The target is a DinB-like domain-containing protein from unclassified Candidatus Eisenbacteria.

Target sequence: MTESERLAEELDKALNGGAWHGPSWREALEGVSRQAALGRPIPEAHSIAEIVLHATTWHDVVRRRLEGETPQVPDAEDWPPADLPEDDVWSAVLGRLFESGRALCETVRRFPAERLLEQRPRVDDTWFALISGELQHVLYHAGQIAVLKKSTGRV

Starting minibinder: HPSIPDLFRQDAQAIADFIRAEAGPDDGADLADAFREAFGDVDLDPDATFLDYIRAFDEGLRRFSRLMLRRHGRSDIDFSDLFDAYLRHKSQ

All structures and outcomes here are model predictions, and none comes from an experiment.

What happens when the binder's helix 4 takes D to H at position 84?

Prediction: The design ranks lower than the reference, which for now is the starting binder. Like the aspartate, the histidine hydrogen-bonds to target H54 and H137, and it also reaches H141 and W79. These richer contacts do not explain the decline.

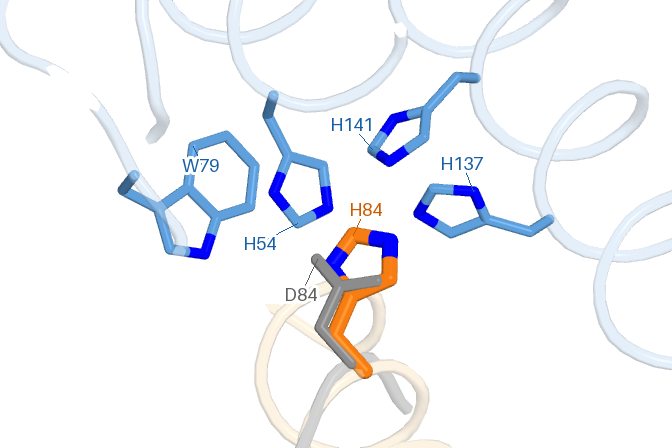
D to H at position 84 beside target H54, W79, H137 and H141, with the old side chain gray, the new one orange and target residues blue. Each close-up shows one of several predicted models, with close polar atoms joined by dashes; the text goes by what most predictions agree on, which may be fewer bonds.

How does I to H at position 77, also in helix 4, compare?

Prediction: The rank is about level, so the reference stays. The histidine keeps the isoleucine's packing against target A45 and Q144 and trades L148 for I42. This site seems to tolerate a polar ring.

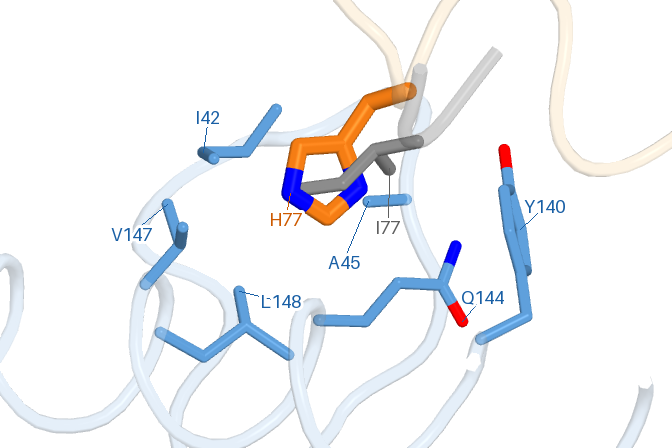
I to H at position 77, with target I42, A45, Y140, Q144, V147 and L148.

And I to V at position 77?

Prediction: This edit is predicted to diminish binding and is dropped. Valine makes no lasting target contact, and binder S80 loses its hydrogen bond to target Q144. Since histidine is tolerated, reach may matter more here than hydrophobicity.

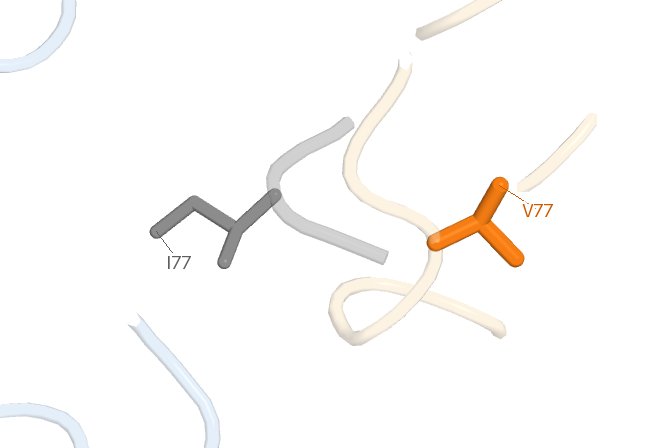
I to V at position 77, with the old binder laid onto the new pose and no target residue close enough to draw.

What comes of combining R to E at position 55 and F to M at 57 in helix 3 with D to E at 81 and F to L at 83 in helix 4?

Prediction: The design ranks far lower, and its placement on the target is uncertain. In the reference, binder R55 lies against target W20, F57 meets Q136 and D81 hydrogen-bonds to H46, while F83 has no consistent partner. No single edit can be blamed.

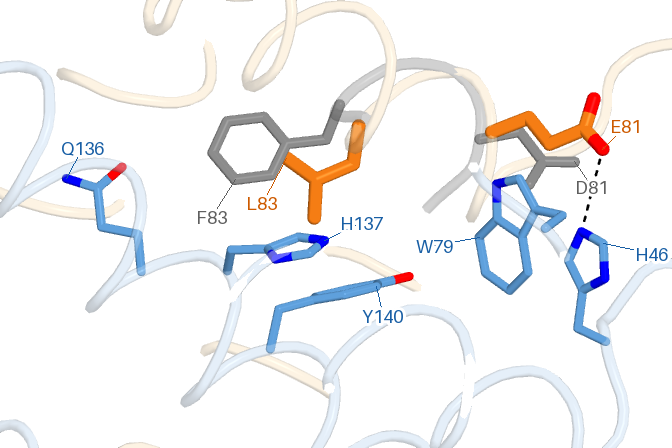
F to L at position 83 and D to E at 81, with target H46, W79, Q136, H137 and Y140.

What does L to W at position 87 in helix 4 do?

Prediction: The score is essentially unchanged, and leucine stays. Both side chains rest on target G133 and H137, so the larger ring finds no new partner.

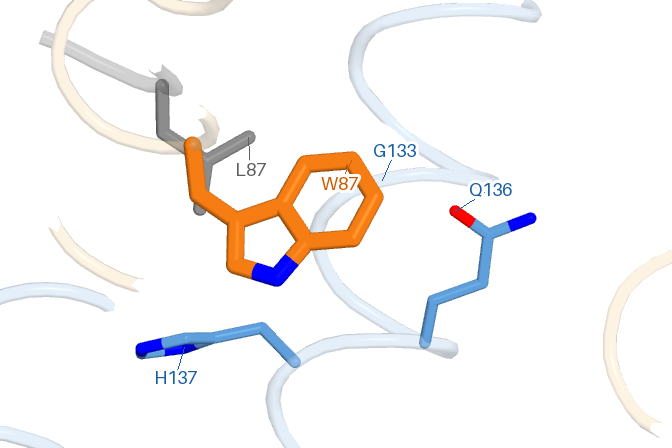
L to W at position 87, with target G133, Q136 and H137.

Suppose helix 3 takes F to Q at position 50, Y to H at 53 and D to S at 58, while helix 4 takes S to D at 80?

Prediction: The set is far inferior by the score and yields no reliable pose. In the reference, binder F50 contacts target E3, L116, L117 and F128, and Y53 also leans on F128. Binder D58 hydrogen-bonds to target H21, and S80 to Q144. Losing aromatic packing is a plausible cause, though this step cannot isolate it.

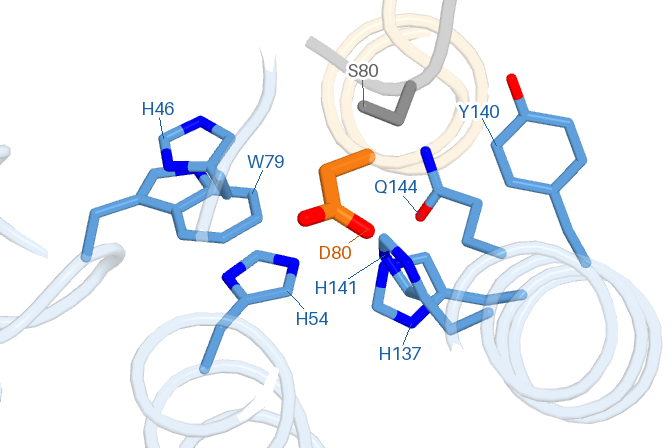
S to D at position 80, laid onto the earlier pose, with target H46, H54, W79, H137, Y140, H141 and Q144.

What follows from L to V at position 51 in helix 3?

Prediction: The edit is predicted to boost binding, and this design becomes the reference. Leucine touches target E10, whereas valine touches both R6 and E10, and neighboring binder F50 gains target L7. The shorter side chain may let the helix settle more snugly.

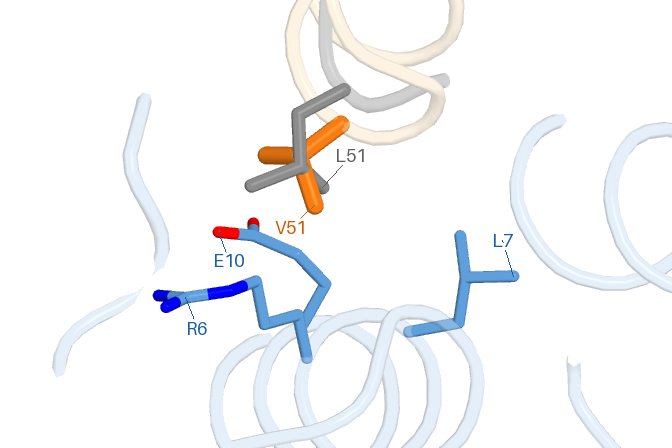
L to V at position 51, with target R6, L7 and E10.

How does F to Q at position 57 in helix 3 fare?

Prediction: It ranks far lower and is discarded. Glutamine still meets target Q136, as phenylalanine does, so the contacts leave the drop unexplained. The ring may support the binder's own hydrophobic core.

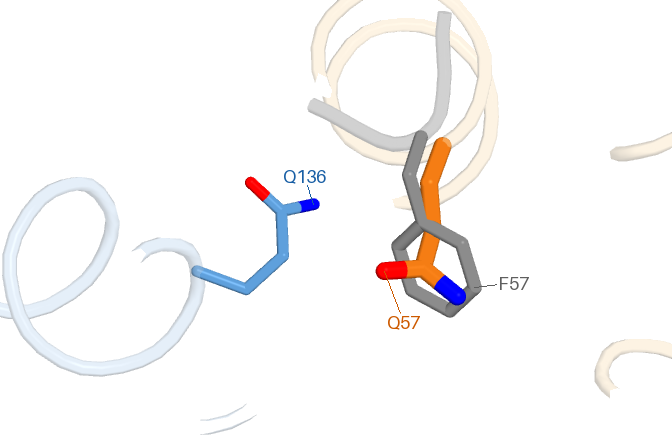
F to Q at position 57, with target Q136.

What about H to F at position 1 in the opening loop, F to W at 50 in helix 3, and S to W at 80 and R to K at 88 in helix 4?

Prediction: Together they are predicted to destabilize the complex greatly, so the reference stays. The binder shifts: its W50 moves to target E10, S132, L135, Q136 and L139, while its F1 occupies much of the patch F50 held. Binder Y53 and I54 lose target F128. Added bulk may force this rearrangement, but the edits are not separable.

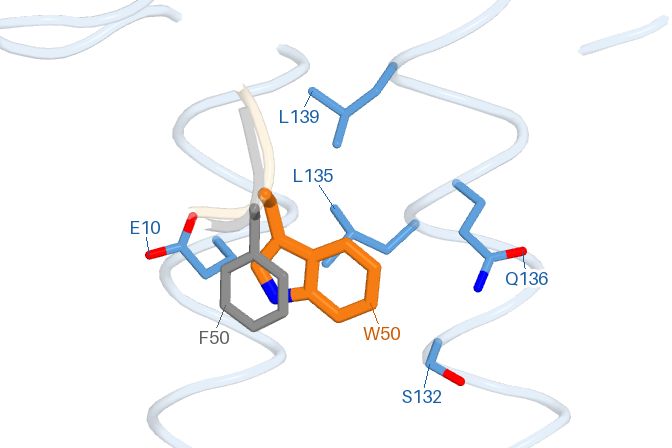
F to W at position 50, with the old binder laid onto the new pose and target E10, S132, L135, Q136 and L139.

Where does the design land with D to F at position 58 in helix 3, L to Q at 87 and K to R at 90 in helix 4, and Q to V at 92 at the tail?

Prediction: It ranks lower and is set aside. Binder F58 extends the aspartate's packing on target W20 and L139 to H21 and Y140, and R90 preserves the salt bridge to D125. Binder Q87 loses target H137 and only grazes G133, while V92 brushes R122 and V123. The contacts point to no clear culprit.

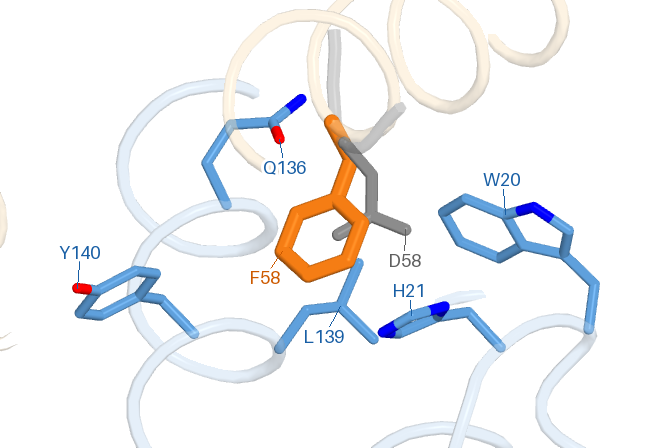
D to F at position 58, with target W20, H21, Q136, L139 and Y140.

What if helix 4 takes D to N at position 76, S to H at 80, F to L at 83 and L to T at 87?

Prediction: The combination is superior by the score, and all four edits enter the reference. Binder N76 gains packing on target Y140, and H80 reaches H137 as well as Y140. The smaller binder L83 and T87 give up their target contacts, while K90 gains D124. A closer fit around target Y140 may help, but the credit belongs to the group.

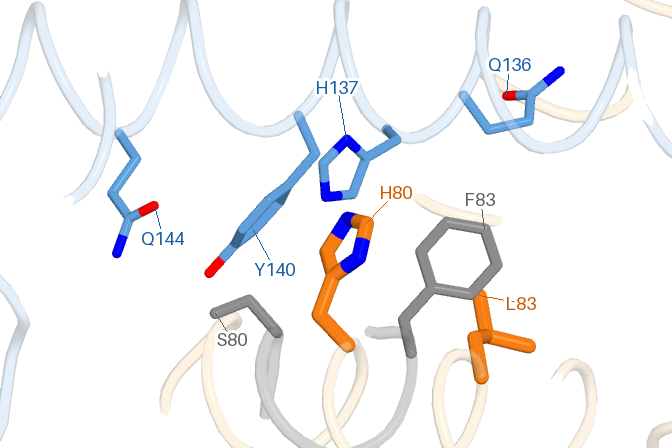
S to H at position 80 and F to L at 83, with target Q136, H137, Y140 and Q144.

What is the effect of R to Y at position 55 in helix 3?

Prediction: Binding is predicted to diminish, so arginine stays. Tyrosine keeps target W20 and adds H21, but replaces the salt bridge to E10 with a hydrogen bond. The positive charge appears useful despite target K13 nearby.

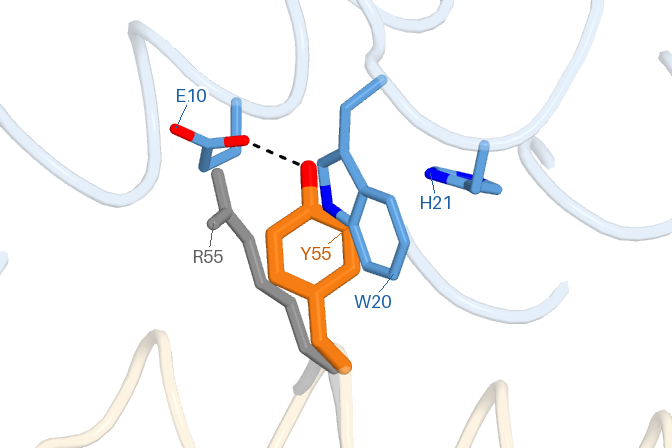
R to Y at position 55, with target E10, W20 and H21.

How does the binder respond to F to I at position 50?

Prediction: It ranks far lower, with no dependable placement on the target. The reference's phenylalanine spans target E3, L7, L116, L117 and F128. Isoleucine is also hydrophobic, which suggests that the ring's size and flat shape matter.

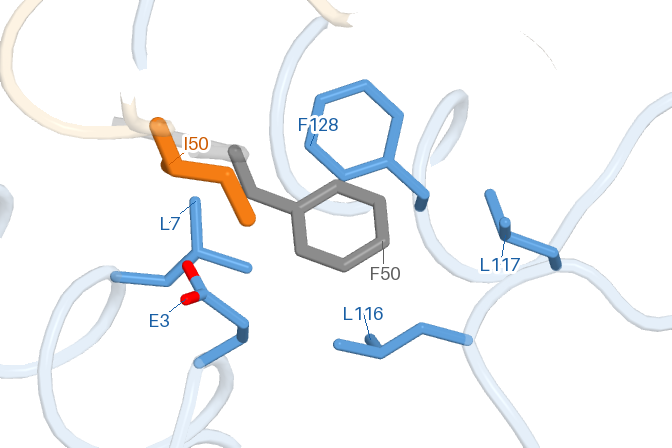
F to I at position 50, with target E3, L7, L116, L117 and F128.

What results from F to L at position 50, I to V at 54, D to A at 58 and K to R at 90?

Prediction: This variant is far inferior by the score and is dropped. Binder L50 loses target L7 and L117, V54 loses S132, and A58 loses W20 and L139. Binder R90 trades target D124 for A129 and a salt bridge to D125. Thinner packing along helix 3 is a likely explanation.

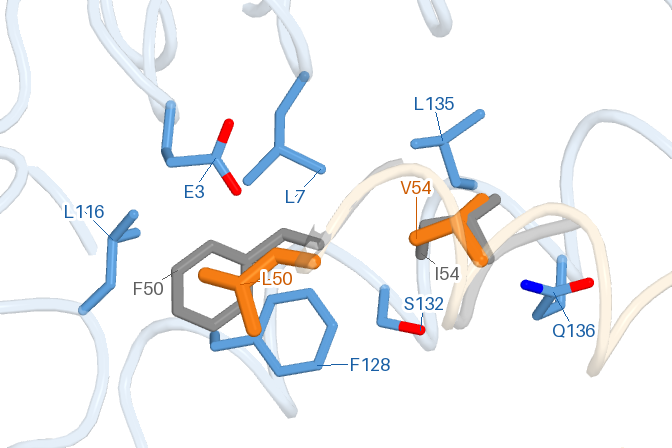
F to L at position 50 and I to V at 54, with target E3, L7, L116, F128, S132, L135 and Q136.

And F to E at position 50 on its own?

Prediction: The edit is predicted to destabilize the complex severely, so phenylalanine stays. Glutamate loses target L117 and brings a negative charge close to E3. The pose shifts, and binder D58 lets go of target W20. An acid seems poorly suited to this largely hydrophobic patch.

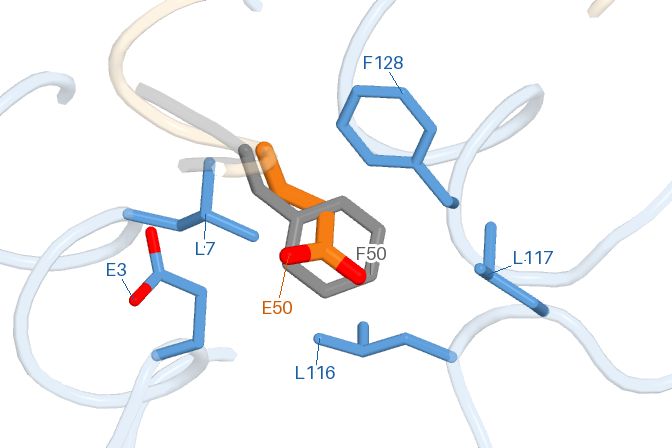
F to E at position 50, with target E3, L7, L116, L117 and F128.

What do F to Q at position 50, I to V at 54, I to E at 77 and D to N at 84 do together?

Prediction: The design ranks far lower and is not kept. Binder Q50 loses target L117, while V54 retains the isoleucine's partners. Binder E77 adds a hydrogen bond to target Q144, and N84 makes only glancing contacts. The drop fits the other replacements of F50, though the accompanying edits may contribute.

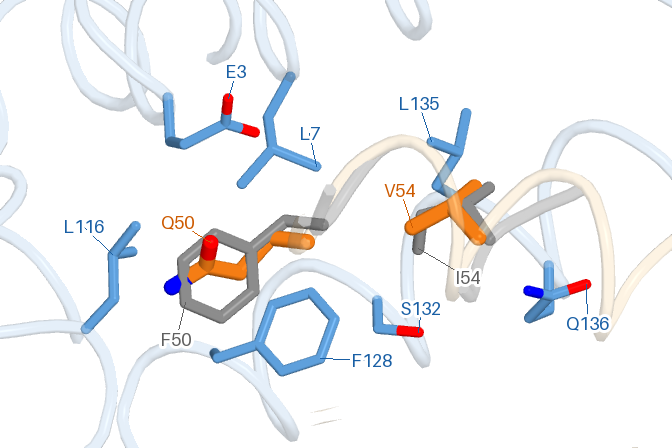
F to Q at position 50 and I to V at 54, with target E3, L7, L116, F128, S132, L135 and Q136.

The best design carries V51, N76, H80, L83 and T87. It ranks far higher than the start, and its interface is confidently predicted.

Final sequence: HPSIPDLFRQDAQAIADFIRAEAGPDDGADLADAFREAFGDVDLDPDATFVDYIRAFDEGLRRFSRLMLRRHGRSNIDFHDLLDAYTRHKSQ

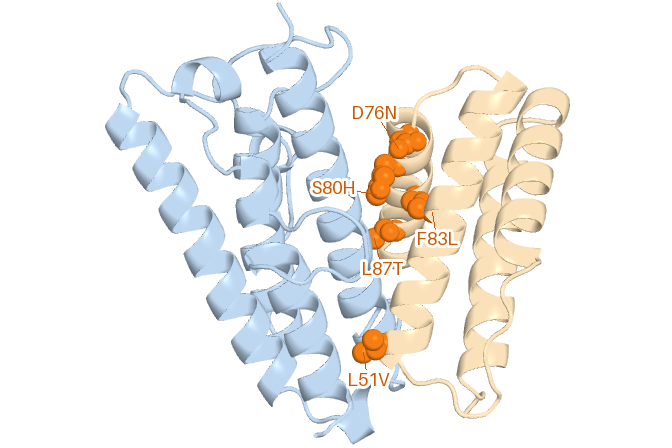
The whole final complex, with the target pale blue, the binder pale orange and side chains that differ from the start as orange spheres.

The predictions favor an interface carried by binder helix 3, with phenylalanine at position 50 against target L7, L116, L117 and F128. They favor compact valine at 51, arginine at 55 beside target E10, and phenylalanine at 57. Binder Y53 and I54 cover target F128 and D58 engages W20, though none of these is tested alone. In helix 4, the favored arrangement has N76 and H80 against target Y140, along with L83 and T87, and a side chain at 77 long enough to reach target A45.

The predictions argue against replacing binder F50, and against tyrosine at 55, glutamine at 57, valine at 77 and histidine at 84. Extra contacts alone do not assure a higher rank.